# A minibinder for a bacterial dodecin domain-containing protein

The starting design is an 86-residue, mostly helical minibinder that lays its single strand alongside a strand of a bacterial dodecin domain-containing protein.

Target: MAKAKSKKTRGGGESVYRITELVGTSPVSWEDAVQRAVATAAGSLRDLRIADIEKLDVKIDGGKVVAYRARVALSFKYES

Starting design: SEKEELRILAEIVKATLAKNRMSIEIEDDGHKLAMLRALQASKTKEEFGERIKALLTKMGMESESDLAITGRIFAQAFDPLKAKLQ

Co-folded model of the target and the binder:
């Protein structure tokens, strides 16, 4: 049940933030890998504000880059 | 020996990438050798970065921003590699 509307204060000290980590993957680029992780998380997280890139890597198979992976830490507001 | 040079190259490259929050795992000795040859052919860190970008393009990396970032990070390994392998 919703108890209260979201806060509209400029101070972050009254907000509770959660961090979750995801690994995005893409056959195209690291930028796309991040965008896919954000898009997936946006469907289940509220007020997603920051994606902090923790690590970039690639998967190589048969001498070819076959996947781009980005580990991201996503910050979002916790709703009660 | 060449085997030892490949080992040293892989160690320094891995450390340089890790300092930049990046990991590129190249298991194939042929690709490691191509990186060693790129190093040996380069007189500056910028040349090395460009030669690595060319190698990665042949391996399928197409994004200009990904290539640019990766080339810059590999260029950071140039001086340590030259010092250790020369």
């Amino acid at each position: 049940m919703a108890k209260a509307k979201s806060k509209k204060t400029r101070g972050g000290g009254e907000s509770v933030y959660r961090i979750t980590e995801l690994v995005g993957t893409s056959p195209v680029s690291w930028e796309d890998a991040v965008q896919r992780a954000v898009a997936t998380a946006a469907g289940s997280l509220r007020d997603l504000r920051i994606a902090d890139i923790e690590k970039l890597d690639v998967k190589i198979d048969g001498g070819k880059v076959v996947a781009y992976r980005a580990r991201v830490a996503l910050s979002f507001k916790y709703e009660s | 020996s060449e085997k030892e040079e490949l080992r040293i190259l892989a160690e320094i490259v891995k450390a340089t990438l890790a300092k930049n929050r990046m990991s590129i795992e190249i298991e194939d000795d042929g690709h490691k050798l191509a990186m060693l040859r790129a190093l040996q052919a380069s007189k500056t860190k910028e040349e090395f970065g460009e030669r690595i970008k060319a190698l990665l393009t042949k391996m399928g990396m197409e994004s200009e921003s990904d290539l640019a970032i990766t080339g810059r990070i590999f260029a950071q390994a140039f001086d340590p590699l030259k010092a250790k392998l020369q």

All structures and outcomes here come from prediction rather than measurement.

Binder R21 and S23 pair backbone to backbone with target L56, and S23 also with target V58. Binder I24 and I26 rest against target V58 and I60, respectively. At one end of the site, binder M22 and D66 meet target W30; at the other, binder H31 touches target G63, and binder M59 lies against target I60. Below, target residues are always marked as such, and all others are the binder's.

1. Computationally, the binder carrying L39F+M59L binds less well than the starting design, our current lead. M59, in helix 3, covers target I60 and makes a backbone hydrogen bond to target V65, while L39, in helix 2, has no consistent target contact. The variant has no reliable pose, so its contacts cannot tell us which swap is responsible.

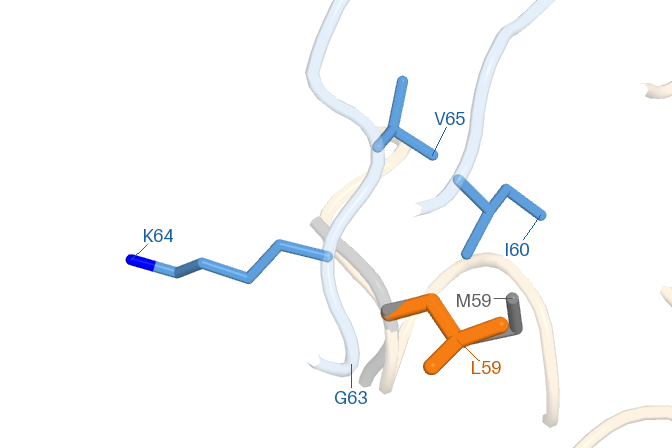
M59L beside target I60, G63, K64 and V65, with the old side chain gray, the new one orange and target residues blue. Throughout, dashed lines are the polar contacts of just the one model drawn; some don't hold up in repeat predictions, and the text doesn't count them.

2. With I24V+K58Y, predicted binding gets much worse. Valine takes a carbon from the strand side chain resting on target V58, and tyrosine puts a ring at a helix 3 position that had no regular partner on the target. Thinner packing along the strand is a plausible cause, but the swaps come together and the complex is too uncertain to inspect.

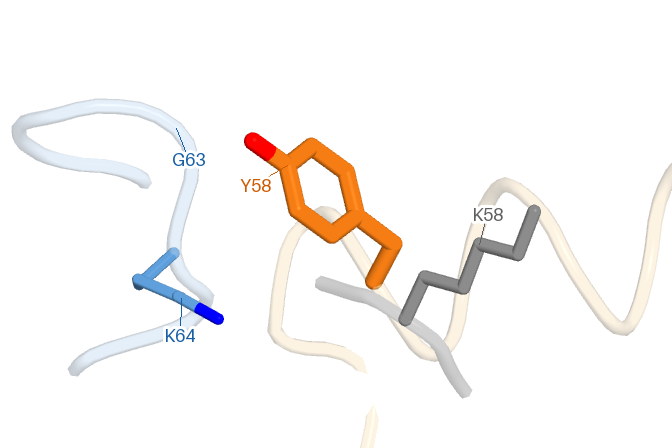
K58Y near target G63 and K64, with the variant laid onto the earlier pose.

3. Were the binder to take on R21I, the expected result would be a large loss of binding. R21 sits in the loop entering the strand, touching target E54 and pairing with the backbone of target L56. With isoleucine, no convincing pose emerges. Target D52 and E54 make this end of the site acidic, which probably suits a long, positive side chain better than a branched hydrocarbon.

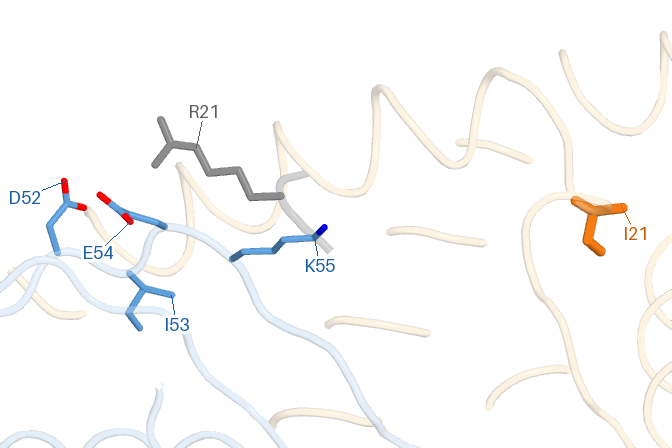
R21I overlaid on the earlier pose, near target D52, I53, E54 and K55.

4. The computed call for I26K+M59V is a large loss of binding. I26, on the strand, and M59 both lean on target I60. One swap brings a charge into that hydrophobic cluster, and the other shortens a side chain that covers it. Either could explain why the binder can no longer be placed with confidence.

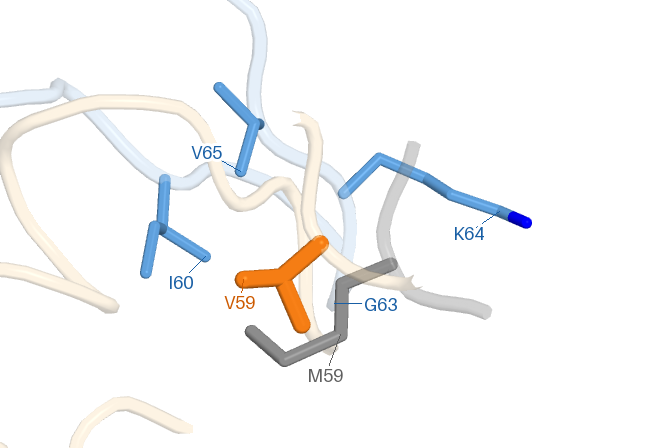
M59V superimposed on the earlier pose, with target I60, G63, K64 and V65.

5. The H31S variant is predicted to associate far more readily than the current lead, and takes its place. In helix 2, histidine lay against target G63, whereas serine only grazes target I60 and G63. The gains appear elsewhere: R21 forms a salt bridge with target D52, I24 reaches target I60, and E25 meets target K59. My reading is that less bulk beside the target's loop lets the whole strand settle.

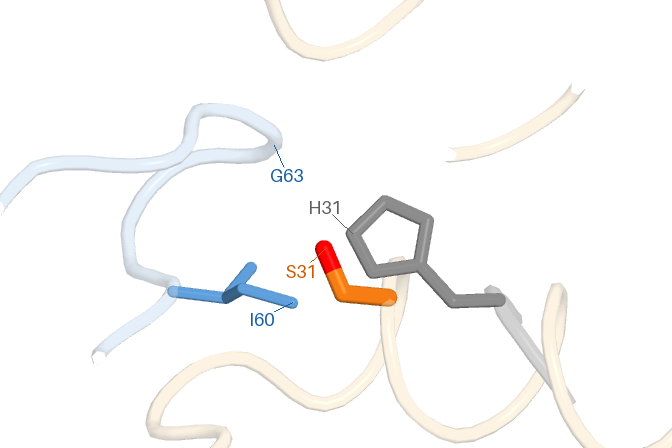
H31S beside target I60 and G63.

6. The I26E mutant is predicted to be strongly affinity-reducing. Isoleucine gave target I60 a nonpolar partner, and with glutamate there is no dependable pose. This swap stands alone, so position 26 matters in its own right, probably because burying a charge against a hydrocarbon is costly. The lysine in trial 4 fits that reading too.

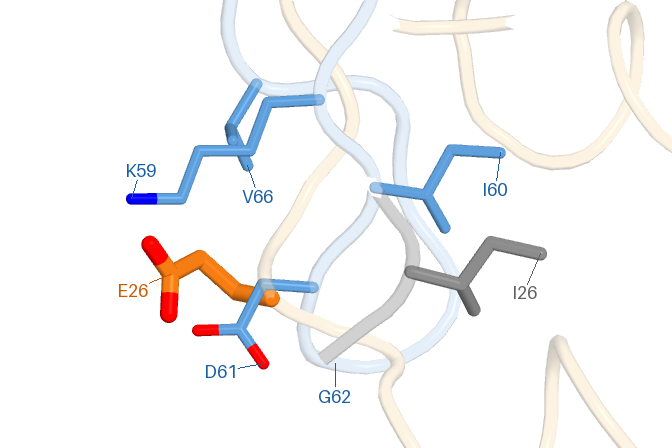
I26E laid onto the earlier pose, near target K59, I60, D61 and G62.

7. In the modelling, E25D+E27S binds much less favorably than the current lead. E25 pairs with the backbone of target V58 and I60, and E27, just past the strand, continues the pairing at target I60. Both lie against target K59. Shorter side chains may cover that lysine poorly, and aspartate is a weak strand former, though there is no trustworthy pose to check either idea against.

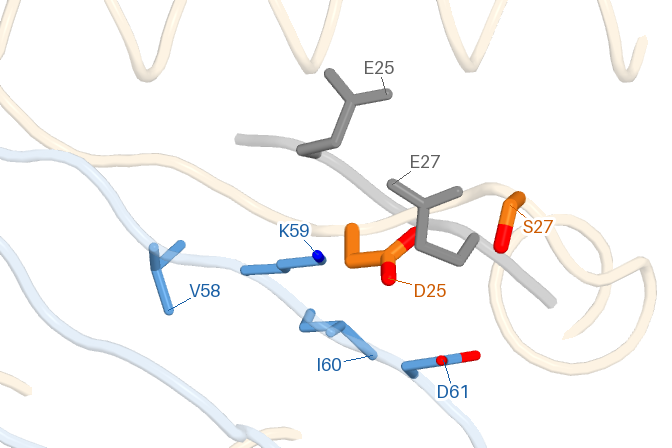
E25D+E27S overlaid on the earlier pose, along target V58, K59, I60 and D61.

8. When it comes to L17F+E27I, predicted binding gets better, and both swaps carry forward. I27 keeps the glutamate's contacts with target K59 and D61 and its backbone bond to target I60. Position 17, in helix 1, has no lasting target contact before or after. M61 gains target V65, while R21 loses its packing with target E54 and I24 with target I60. Removing an acid beside target D61 may help, but the credit cannot be divided.

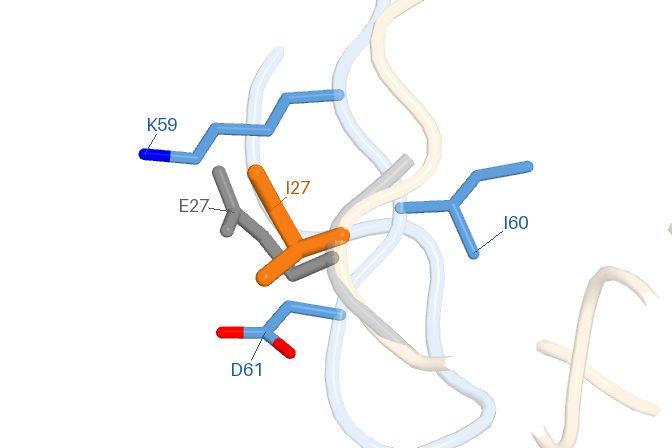
E27I with target K59, I60 and D61.

9. Adopting I26M+I27F would be expected to weaken binding greatly. The two isoleucines cover target K59, I60 and D61, and their replacements leave the pose unresolved. Beta-branched side chains favor an extended backbone, so exchanging both for a flexible chain and a bulky ring may loosen this end of the pairing.

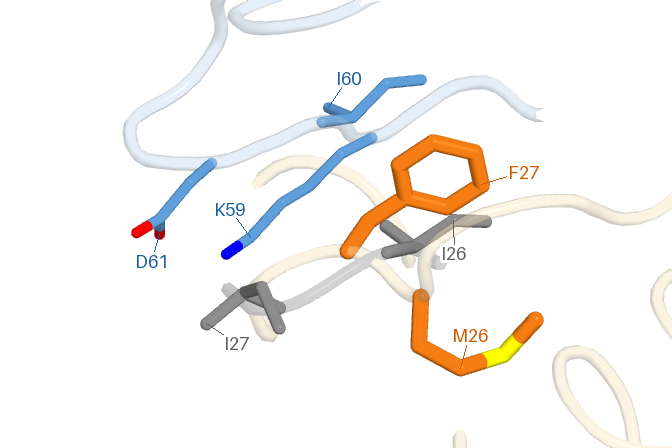
I26M+I27F set onto the earlier pose, beside target K59, I60 and D61.

10. For I27L+M59R, the predicted verdict is a large loss. Leucine preserves the contacts of I27. R59 holds on to target G63, K64 and V65 but leaves target I60, and R21 and D28 lose their bonds to target D52 and G62, respectively. New hydrogen bonds from S63 and S65 to target E31 do not make up for it. I suspect the arginine, although it is not tested alone.

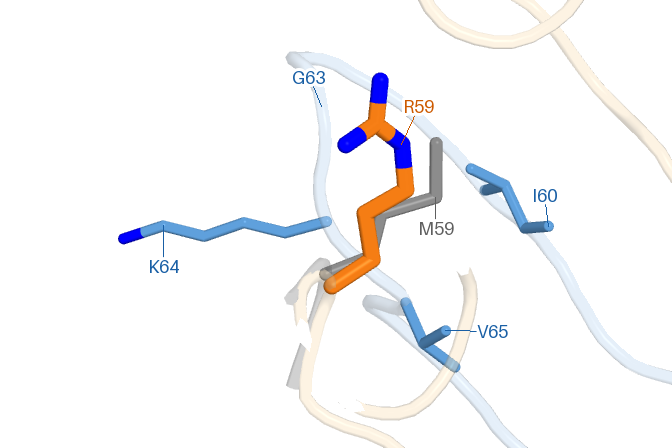
M59R among target I60, G63, K64 and V65.

11. The S31N+S63T variant is modelled as associating far less readily than the current lead. By now S31 hydrogen-bonds to the backbone of target G63; asparagine keeps that bond and also presses on target I60, which I26 ceases to touch. In the loop before helix 4, T63 meets target E31, and D66 ends up near that like charge. R21 loses its salt bridge as well, so added contacts seem to displace more useful ones.

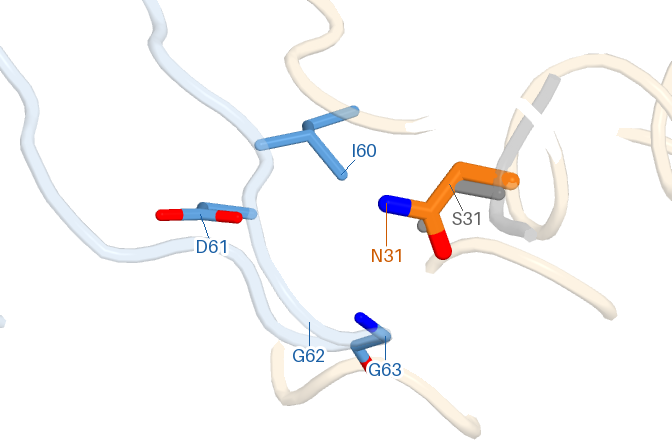
S31N next to target I60, D61, G62 and G63.

12. Prediction classes D28Y+S31E as sharply lowering affinity. D28, in the loop after the strand, hydrogen-bonds to the backbone of target G62 and G63, despite lying near the negative target D61. Tyrosine merely rests on target G62. E31 keeps the serine's hydrogen bond and adds packing with target I60 and G63, while R21 again loses its salt bridge. Both larger side chains may fit this tight turn poorly.

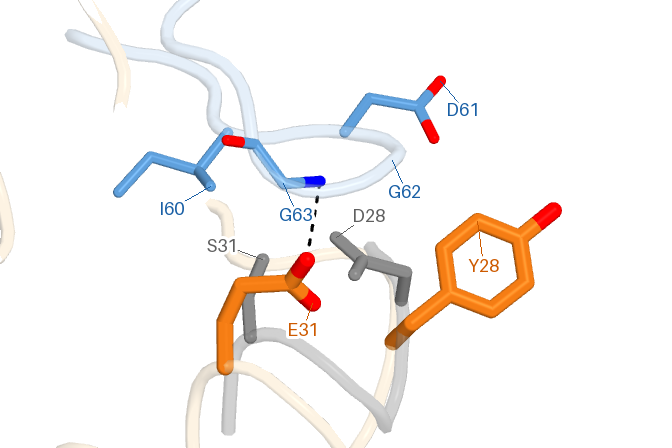
D28Y+S31E around target I60, D61, G62 and G63.

13. Computationally, the binder carrying D28T+S31L fares far worse than the current lead. Both original residues hydrogen-bond to the backbone of the target's glycine turn. Threonine has less reach than aspartate, and leucine adds bulk with no polar group. Those bonds may be forfeited, but the pose is too doubtful to show it.

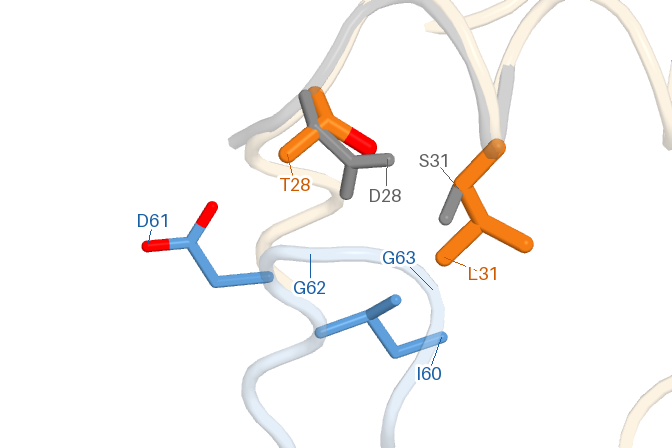
D28T+S31L overlaid on the earlier pose, with target I60, D61, G62 and G63.

14. With D28L alone, predicted binding falls steeply, and no settled pose remains. Leucine is shaped much like aspartate, but its side chain cannot hydrogen-bond to target G62 or G63, which suggests that polarity counts here. Changing D28 could therefore account for trials 12 and 13, whatever position 31 contributed.

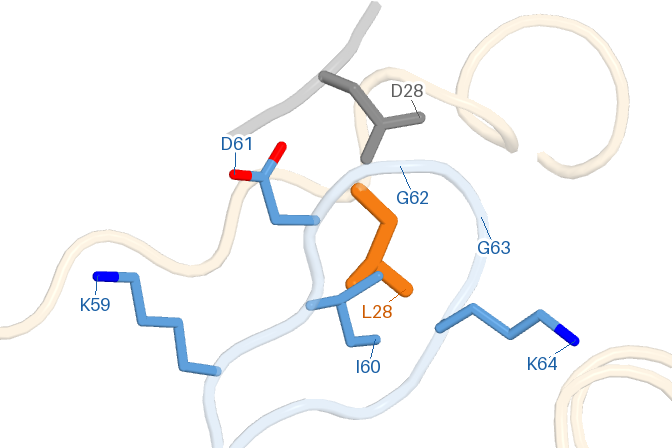
D28L laid onto the earlier pose, beside target K59 through K64.

15. Were the binder to take on T70M+I73V, the predicted result would be improved binding, so this pair joins the current lead. Both sit in helix 4. T70 only brushed target W30, whereas methionine lies against both that ring and target V58, and I69 now meets the ring too. Position 73 makes no consistent target contact either way. Fuller hydrophobic cover of the tryptophan is the likely explanation, though neither swap is isolated.

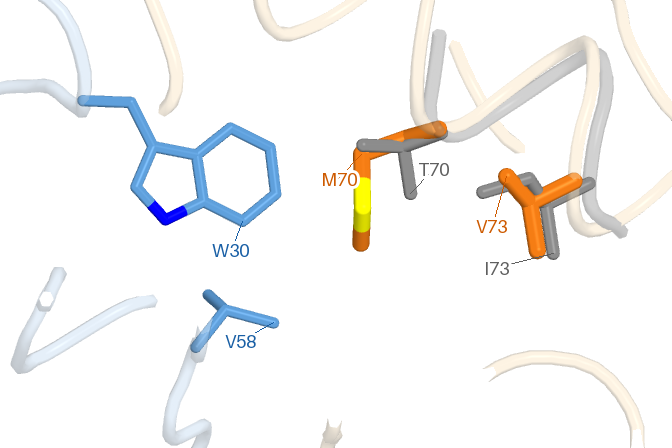
T70M+I73V with target W30 and V58.

16. The computed call for D66R is a loss of binding. D66, in helix 4, touches target W30 and hydrogen-bonds to its backbone. Arginine spreads over target S29, W30 and Y68 and forms a salt bridge with target E31, but the backbone bond disappears, as does the bridge from R21 to target D52. Aspartate is good at capping the start of a helix, which may be worth more here than broader contact.

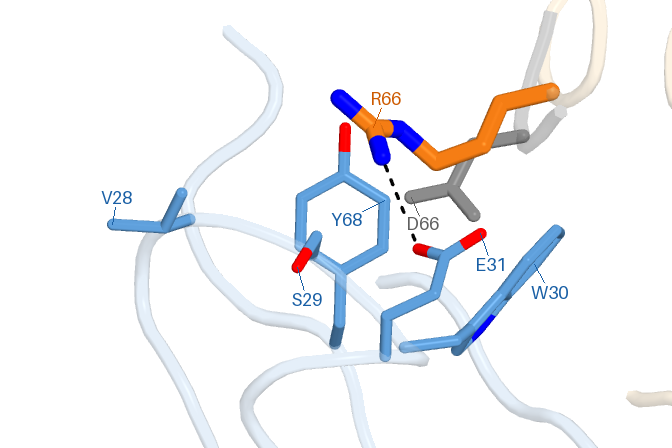
D66R among target S29, W30, E31 and Y68.

17. The E25W variant is expected to associate much less readily than the current lead, and its placement is uncertain. E25 sits within the paired strand, beside target K59. Tryptophan could in principle make the same backbone bonds, so the trouble probably lies in its bulk or in the loss of a long acidic partner for the lysine.

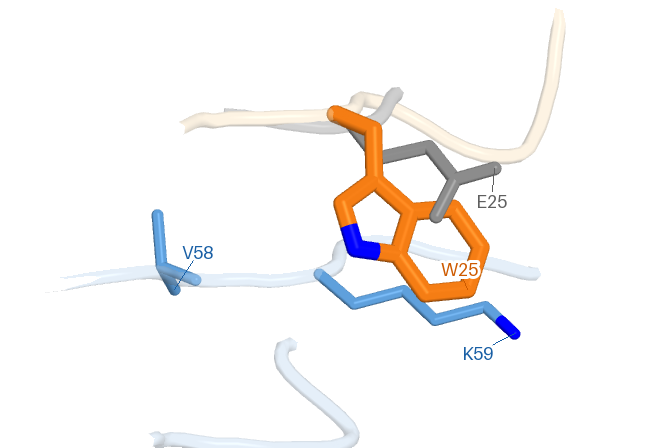
E25W superimposed on the earlier pose, near target V58 and K59.

18. The I27D+G49A mutant is predicted to be roughly affinity-neutral, and the current lead stays. D27 keeps the backbone bond to target I60 and gains a salt bridge with target K59, but puts its charge close to target D61. Attraction and repulsion may cancel. Position 49, in helix 3, has no regular target contact in either form.

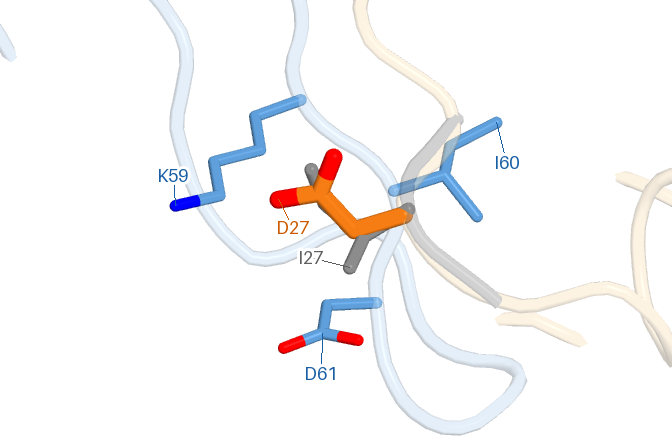
I27D beside target K59, I60 and D61.

19. In the modelling, M22Y binds far less favorably than the current lead. At the start of the strand, methionine touches both target W30 and L56; tyrosine keeps only the leucine, and M70 loses the tryptophan too. A new hydrogen bond from R21 to the backbone of target I53 does not compensate. The rigid ring probably disrupts a cluster into which methionine can bend.

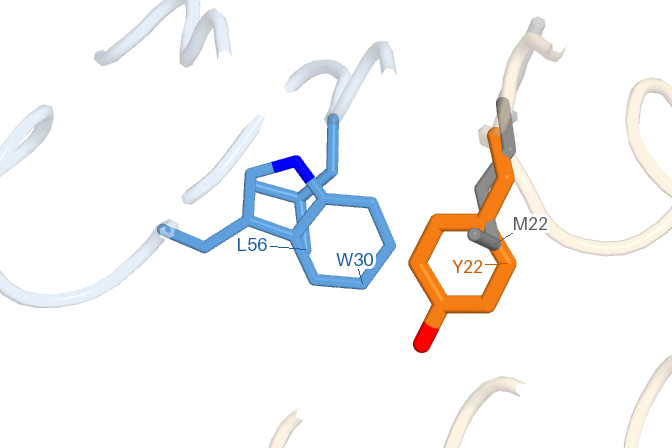
M22Y with target W30 and L56.

The best design overall comes from trial 15. It carries L17F+E27I+H31S+T70M+I73V and is predicted to bind far better than the start, with a confidently modelled interface.

Final design: SEKEELRILAEIVKATFAKNRMSIEIIDDGSKLAMLRALQASKTKEEFGERIKALLTKMGMESESDLAIMGRVFAQAFDPLKAKLQ

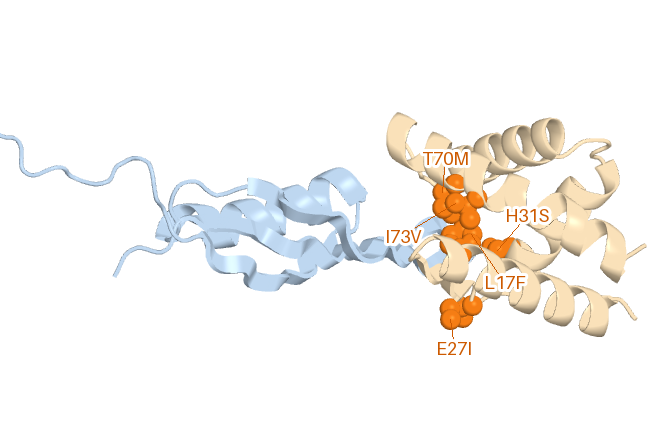
The whole final complex, with the target pale blue, the binder pale orange and side chains that differ from the start as orange spheres.

What the predictions favor against this target is a binder segment, here residues 21 to 27, that pairs with the backbone of target L56, V58 and I60, backed by aliphatic side chains. M22, I69 and M70 gather around target W30, I24 and M70 cover target V58, and I26 and M59 cover target I60. Polar residues secure the margins: arginine at 21 for target D52, glutamate at 25 beside target K59, and aspartates at 28 and 66 for the backbone of the target's glycine turn and of target W30. A small serine is favored at 31. Position 27 is more tolerant, accepting isoleucine or aspartate with the backbone pairing intact.

The predictions argue against a charge at 26, aromatic bulk at 22 or 25, aliphatic replacements at 21 or 28, and arginine at 66. Replacing M59 also looks risky, although that evidence comes only from paired swaps. Above all, they discourage gaining new contacts at the expense of the hydrophobic cover and the hydrogen bonds to the target's backbone.